Designing a nanobody against a bacterial MmcQ/YjbR family protein

The target is a bacterial MmcQ/YjbR family DNA-binding protein: MTLDGFRRMALGLPEVTEEAHMGHPDFRVRGKIFATLCAPSAEWGMVKLTPEQQDAFVDSAPAVFTPVKGGWGRGGATNVRLRAATARILRPALMTAWSNAAPRSLTAAAGPSTRRPSRSRNRQ

The starting nanobody is: EVQLVESGGGLVQAGGSLGLSCSASGLIFDINFFGWYRQAPGKQREFVARILSLGFTDYADTVKGRFTISRDNAKNTVYLQMNSLKPEDTAVYYCSSLLDDGRFYWGQGTLVTVSS

Predicted structure:
Amino acid sequence: MTLDGFRRMALGLPEVTEEAHMGHPDFRVRGKIFATLCAPSAEWGMVKLTPEQQDAFVDSAPAVFTPVKGGWGRGGATNVRLRAATARILRPALMTAWSNAAPRSLTAAAGPSTRRPSRSRNRQ
Amino acid sequence: EVQLVESGGGLVQAGGSLGLSCSASGLIFDINFFGWYRQAPGKQREFVARILSLGFTDYADTVKGRFTISRDNAKNTVYLQMNSLKPEDTAVYYCSSLLDDGRFYWGQGTLVTVSS
Repeated sequence: MTLDGFRRMALGLPEVTEEAHMGHPDFRVRGKIFATLCAPSAEWGMVKLTPEQQDAFVDSAPAVFTPVKGGWGRGGATNVRLRAATARILRPALMTAWSNAAPRSLTAAAGPSTRRPSRSRNRQ
Repeated sequence: EVQLVESGGGLVQAGGSLGLSCSASGLIFDINFFGWYRQAPGKQREFVARILSLGFTDYADTVKGRFTISRDNAKNTVYLQMNSLKPEDTAVYYCSSLLDDGRFYWGQGTLVTVSS
């Protein structure tokens, strides 16, 4: 997975914005950070999980996921080794981190929708 | 085409139980989130329960201990077991999923009526 691949996947989630935290890109929903990039280096991302979720992801893909060191890691902050991550491995982790930060009302407010290939549904 | 189809709704007496199913097609089931939402007449749609890709669950306070969400990845099906039903649980229940395009998809809903 590339930095751009991680970034695009995070920004593809509902109401996600990109800002900076201590000079590193971070991704937020409704003001809450759920993921970061480039800390400590461009080889790494991070997702904010619960400790129980962290254990499950580390167990499922230990080549990709490792706890952040110290108290942040004990709280569930989880490093992502980008070189080892695939979209199939990373997307569930990003979606999980996003769901921990996003209010549940966000889905209810969105209402029903169907798949839309593009705004140019010109067959109408 | 993404399709979510709910089933299992009906009329049940207060204190009874009812199981709902949601069959999913046109999506990669095992990586997606699924949720149940409900809408009572004249009220806004509200969150009931959700289940994440690795099986972690989350519930509205009003249903904790009474409702159980589960998933069967082999059958592409999400379930909602509803026990100790109350008249306040009367609503149309909707299955939903958040897909990789960042959008929520919904079924047509199944009506649950709990009589006193």

Every structure and outcome here is a computational prediction, and none has been confirmed by experiment.

What happens on changing the nanobody's tyrosine 105 to valine (numbering sequentially along each chain)?

Prediction: The substitution is tolerated, ranking about level with the start. Neither side chain keeps a steady contact with the target from this spot in CDR3, the third binding loop. Nanobody Phe104 loses touch with target Trp98 at no evident cost. The start remains the baseline, the best design so far, on which the next is built.

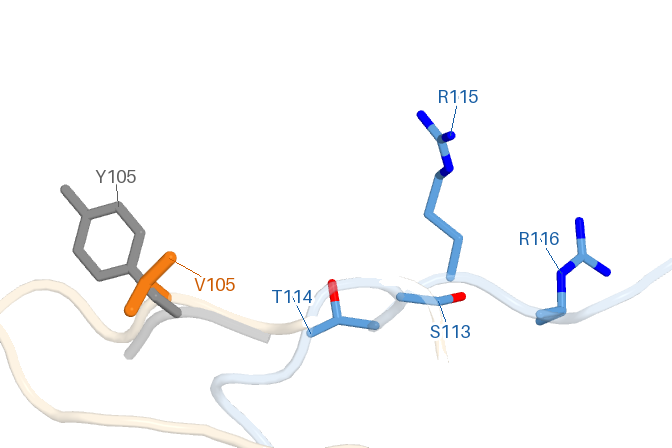
Tyrosine 105 to valine, with the old side chain gray, the new one orange and target Ser113 through Arg116 blue. Dashes in these pictures mark polar contacts in a single prediction; only those that persist from model to model count as bonds in the text.

What about aspartate 30 to leucine in CDR1, together with glycine 102 to aspartate in CDR3?

Prediction: This design ranks worse and is dropped. Leu30 still touches target Arg88 but cannot keep aspartate's salt bridge to it. The pose shifts, and target Arg91 gains a salt bridge to Asp102 and a hydrogen bond to the nanobody backbone at Leu99. These gains may not repay the loss, though either substitution could be responsible.

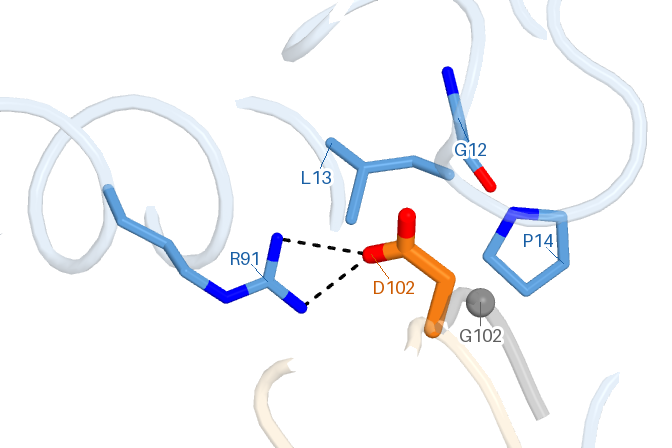
Glycine 102 to aspartate, with target Gly12, Leu13, Pro14 and Arg91.

How does the nanobody fare with leucine 54 to valine in CDR2 and arginine 103 to tyrosine in CDR3?

Prediction: Its predicted affinity is lower, so the baseline stands. Leu54 lies against target Ala56 and Phe57, while the shorter valine reaches only Phe57 in a shifted pose. Tyr103 removes a positive charge near target Arg116 but finds no lasting contact. Lost hydrophobic contact may outweigh any relief from charge repulsion.

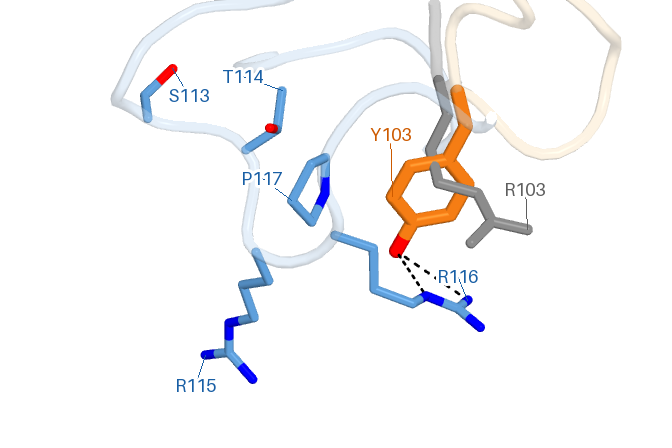
Arginine 103 to tyrosine, with target Ser113 through Pro117.

What does phenylalanine 56 to tyrosine do in CDR2?

Prediction: It is predicted to be highly damaging, and Phe56 stays. Both rings rest against target Glu52, Gln53 and Ala56, and tyrosine adds a hydrogen bond to the Glu52 backbone. Elsewhere, nanobody Arg45 loses target Pro112. The contacts hardly explain so large a drop, although the hydroxyl may be costly to bury.

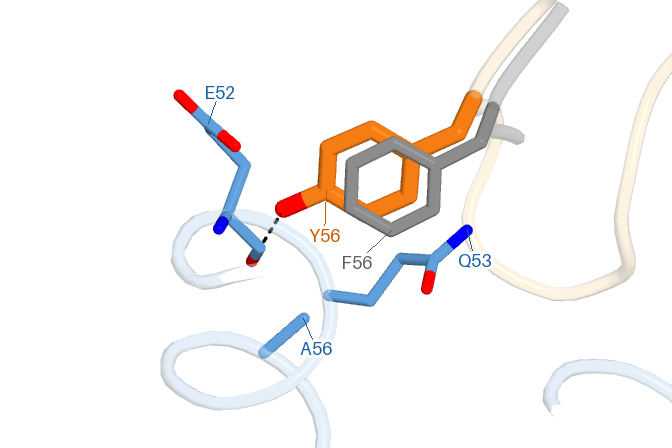
Phenylalanine 56 to tyrosine, with target Glu52, Gln53 and Ala56.

And leucine 54 to phenylalanine, in the same loop?

Prediction: The design ranks better and becomes the baseline. Phe54 keeps leucine's contacts with target Ala56 and Phe57 and extends to Ser60. The larger, flat ring probably helps by covering more of this target helix.

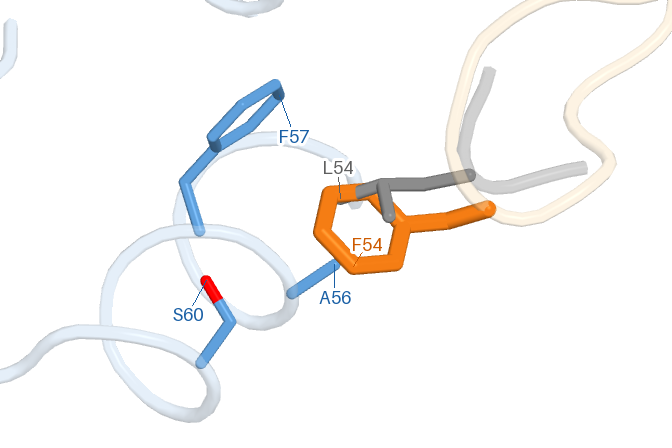
Leucine 54 to phenylalanine, with target Ala56, Phe57 and Ser60.

What follows from phenylalanine 54 to valine, paired with tyrosine 105 to arginine?

Prediction: Predicted affinity is much lower, and neither is kept. Valine gives up target Ala56 and Ser60, the pose moves, and nanobody Arg50 loses its hydrogen bond to the backbone of target Ser99. Tyr105 only grazes target Arg115, and Arg105 has no steady partner, so the shortened side chain at 54 is the likelier cause.

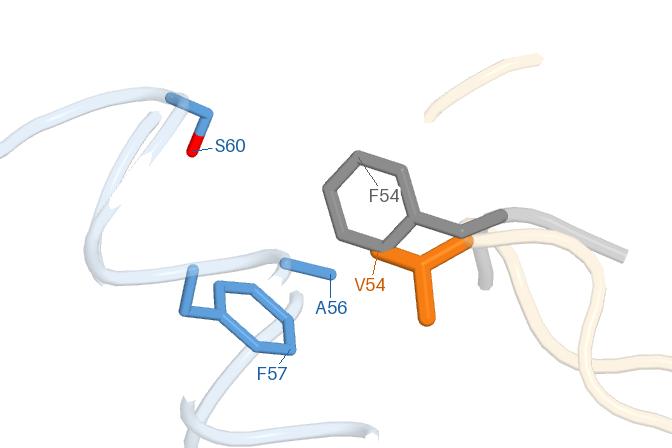
Phenylalanine 54 to valine, with target Ala56, Phe57 and Ser60.

How about phenylalanine 56 to asparagine, with phenylalanine 104 to tyrosine in CDR3?

Prediction: This design ranks far worse and is set aside. In the baseline, Phe56 covers target Glu52, Gln53 and Ala56, while Phe104 meets target Pro14, Trp98 and Thr107. The variant cannot be placed reliably, so its contacts are unknown. Both substitutions add polarity where a nonpolar ring may fit better.

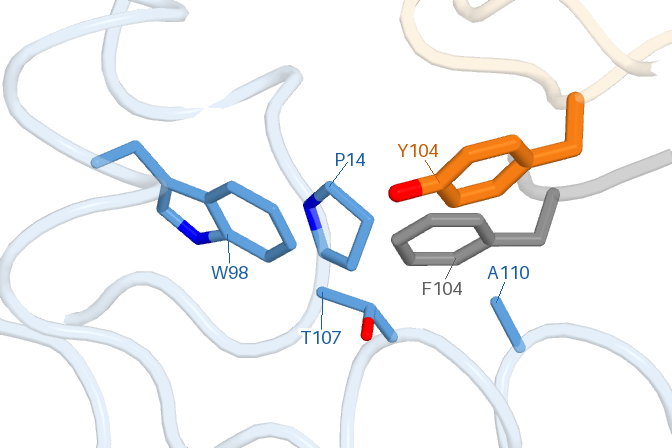
Phenylalanine 104 to tyrosine, with target Pro14, Trp98, Thr107 and Ala110.

What if phenylalanine 56 to histidine comes with aspartate 100 to tyrosine in CDR3?

Prediction: The pair is predicted to be severely damaging, leaving the baseline unchanged. Asp100 lies against target Arg91 and hydrogen bonds to it through the nanobody backbone. The variant has no dependable pose to compare. A smaller, more polar ring at 56 could be at fault, as could added bulk or lost charge at 100.

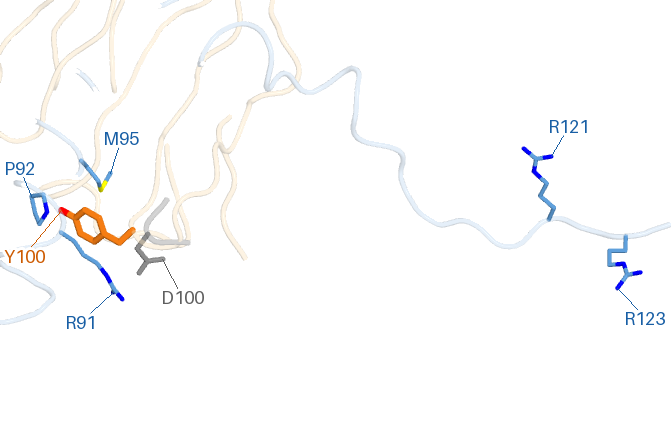
Aspartate 100 to tyrosine, with target Arg91, Pro92, Met95, Arg121 and Arg123.

Where does phenylalanine 56 to leucine lead, alongside aspartate 101 to arginine in CDR3?

Prediction: The design ranks far worse and is discarded. Leucine keeps target Glu52 and Gln53 but misses Ala56, and in the altered pose nanobody Phe104 loses target Pro14. Residue 101 only brushes target Gly12 either way. Hydrophobicity alone may be insufficient at 56, though the charge reversal could also contribute.

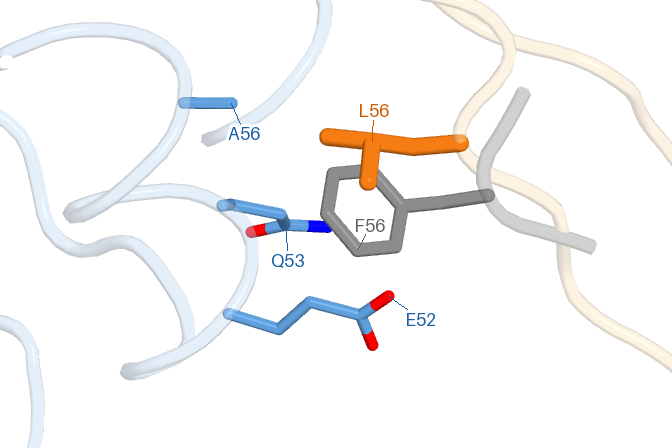
Phenylalanine 56 to leucine, with target Glu52, Gln53 and Ala56.

What comes of leucine 52 to tryptophan and aspartate 58 to asparagine, both in CDR2?

Prediction: Predicted affinity is far lower, so the baseline holds. Leu52 touches target Ser99, and Asp58 forms a salt bridge with target Arg104. The variant's placement is uncertain, but neutral asparagine cannot supply that charge pairing, and tryptophan may be too bulky.

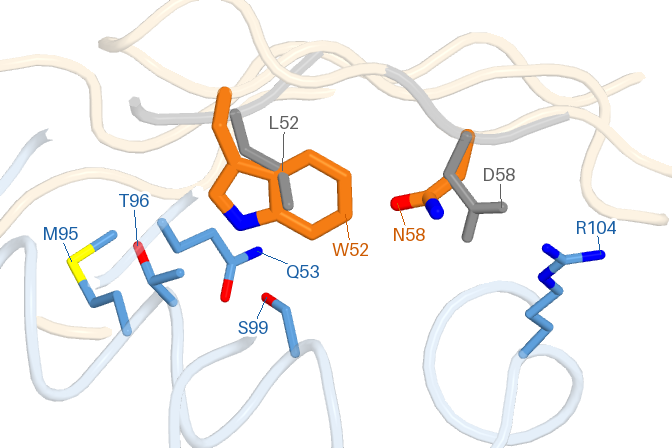
Leucine 52 to tryptophan and aspartate 58 to asparagine, overlaid on the baseline's pose, with target Gln53, Met95, Thr96, Ser99 and Arg104.

How does serine 53 to leucine play out in CDR2?

Prediction: It ranks worse and is not retained. Serine only skims target Phe57, Pro92 and Thr96. Leucine settles against Pro92, as does nanobody Asn32, and nanobody Arg50 no longer sits near the like charge of target Arg104. However, nanobody Phe33 loses target Met95, suggesting that leucine's length disturbs neighboring packing.

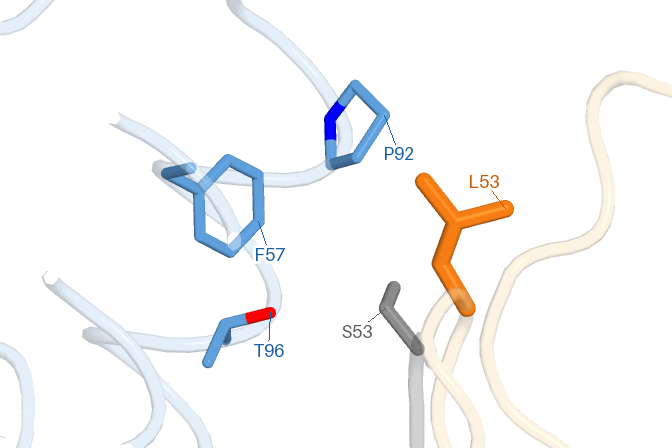
Serine 53 to leucine, with target Phe57, Pro92 and Thr96.

What about leucine 98 to phenylalanine plus leucine 99 to alanine, in CDR3?

Prediction: The pair is predicted to be advantageous, and both join the baseline. Phe98 keeps target Pro14, Met95 and Trp98 and adds Leu13. The pose adjusts, with nanobody Ser53 now against target Phe57. Residue 99 has only a glancing contact with target Met95 before and after, so fuller coverage of the hydrophobic patch by Phe98 is the likely, though not isolated, cause.

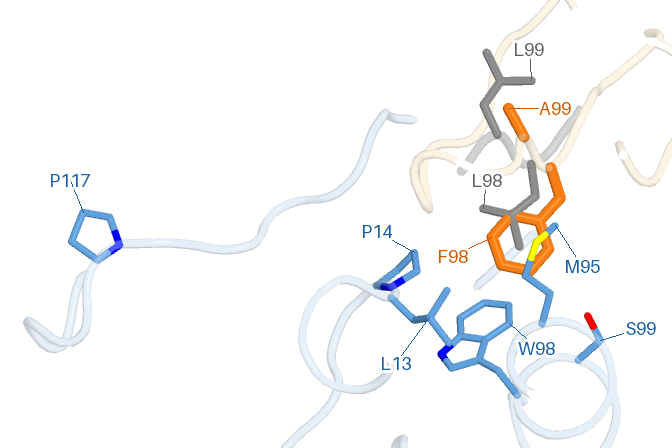
Leucine 98 to phenylalanine and leucine 99 to alanine, with target Leu13, Pro14, Met95 and Trp98.

What is the effect of asparagine 32 to serine in CDR1, combined with serine 53 to valine?

Prediction: Predicted affinity is higher, and both are carried forward. Val53 keeps target Phe57 and adds Pro92, while residue 32 has no steady contact in either form. Nanobody Ile31 also gains target Pro92, and framework Trp106 gains target Pro112. Compact valine may fill a space that leucine overfills, but Ser32 and the changed baseline complicate that comparison.

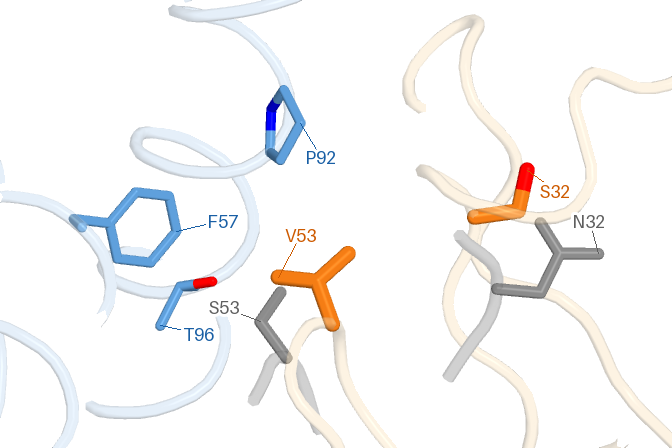
Serine 53 to valine and asparagine 32 to serine, with target Phe57, Pro92 and Thr96.

How does phenylalanine 54 to tyrosine compare?

Prediction: It ranks about the same, and Phe54 stays. Tyrosine preserves the contacts with target Ala56, Phe57 and Ser60 and adds a hydrogen bond to Ser60. That bond may simply replace ones made with water.

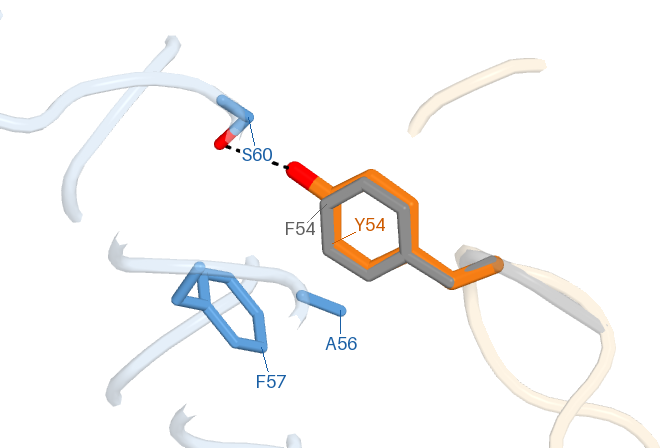
Phenylalanine 54 to tyrosine, with target Ala56, Phe57 and Ser60.

And tyrosine 59 to aspartate, in CDR2?

Prediction: Predicted affinity is essentially unchanged, and the baseline keeps Tyr59. Either residue hydrogen bonds to target Arg104 through its own backbone, which probably explains why the side chain matters little.

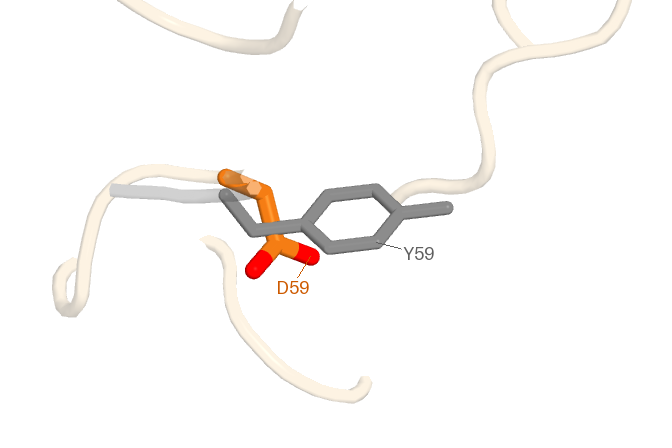
Tyrosine 59 to aspartate, with no target residue near enough to draw.

What happens with phenylalanine 98 to leucine and alanine 99 to methionine?

Prediction: This design ranks worse and is dropped. Leu98 retains target Pro14, Met95 and Trp98 but loses Leu13, and nanobody Phe33 loses target Pro92. Methionine, like alanine, scarcely reaches target Met95. This again suggests that the ring at 98 matters, although residue 99 changes too.

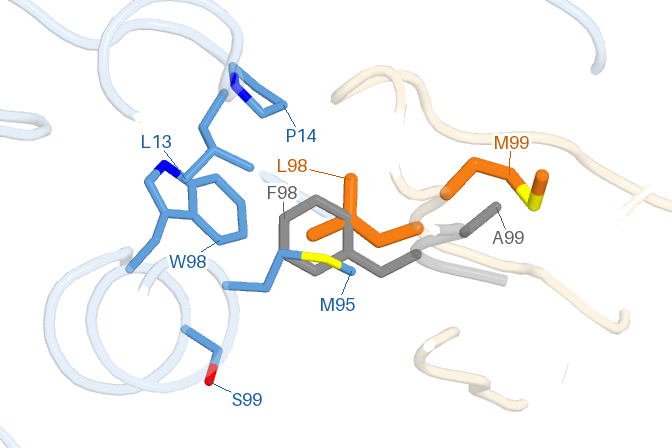
Phenylalanine 98 to leucine and alanine 99 to methionine, with target Leu13, Pro14, Met95 and Trp98.

How do phenylalanine 56 to leucine and phenylalanine 98 to valine fare together?

Prediction: They are predicted to be strongly damaging, and neither is adopted. Leu56 again misses target Ala56. Val98 keeps only target Met95, giving up Leu13, Pro14 and Trp98. The smaller side chains plausibly leave both patches underfilled.

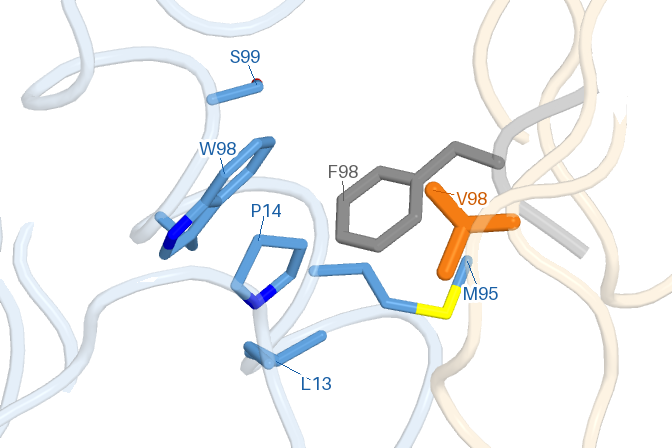
Phenylalanine 98 to valine, with target Leu13, Pro14, Met95, Trp98 and Ser99.

The best design overall ranks far better than the start, and its interface is predicted with confidence. It carries asparagine 32 to serine, serine 53 to valine, leucine 54 to phenylalanine, leucine 98 to phenylalanine and leucine 99 to alanine.

Its sequence is: EVQLVESGGGLVQAGGSLGLSCSASGLIFDISFFGWYRQAPGKQREFVARILVFGFTDYADTVKGRFTISRDNAKNTVYLQMNSLKPEDTAVYYCSSFADDGRFYWGQGTLVTVSS

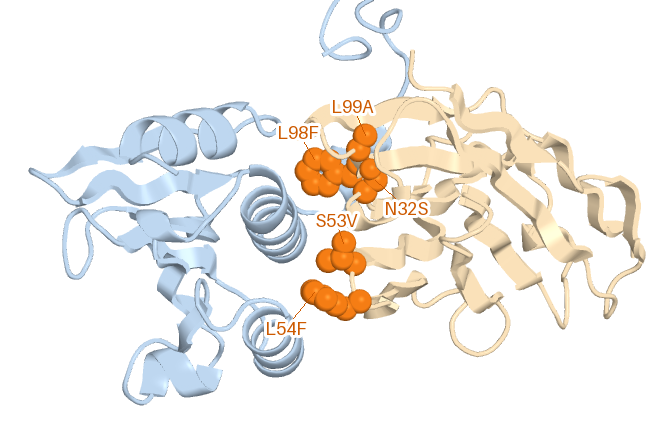
The final complex, with the target pale blue, the nanobody pale orange and side chains that differ from the start as orange spheres.

Against this target, the predictions favor aromatic rings fitted to helical surfaces. Nanobody position 54 suits phenylalanine or tyrosine, spanning target Ala56, Phe57 and Ser60. Position 56 suits phenylalanine: every design replacing it ranks far worse, though only tyrosine is tested alone. Paired substitutions point to phenylalanine at 98, against target Leu13, Pro14, Met95 and Trp98, and to compact valine at 53.

Around these, the modelled interface retains packing from the nanobody's Ile31, Phe33 and Phe104 and its framework Tyr37, Phe47 and Trp106. Nanobody Arg50 hydrogen bonds to target Ser99, and Asp58 pairs with target Arg104. None of these is probed in isolation. Nanobody positions 59 and 105 appear to have some freedom.

The predictions argue against shrinking the side chains at nanobody positions 54, 56 and 98, adding polarity at 56 or placing leucine at 53. They also give little reason to chase a new hydrogen bond or salt bridge for its own sake, since each gain in predicted affinity comes with broader contact from a nonpolar side chain of suitable size.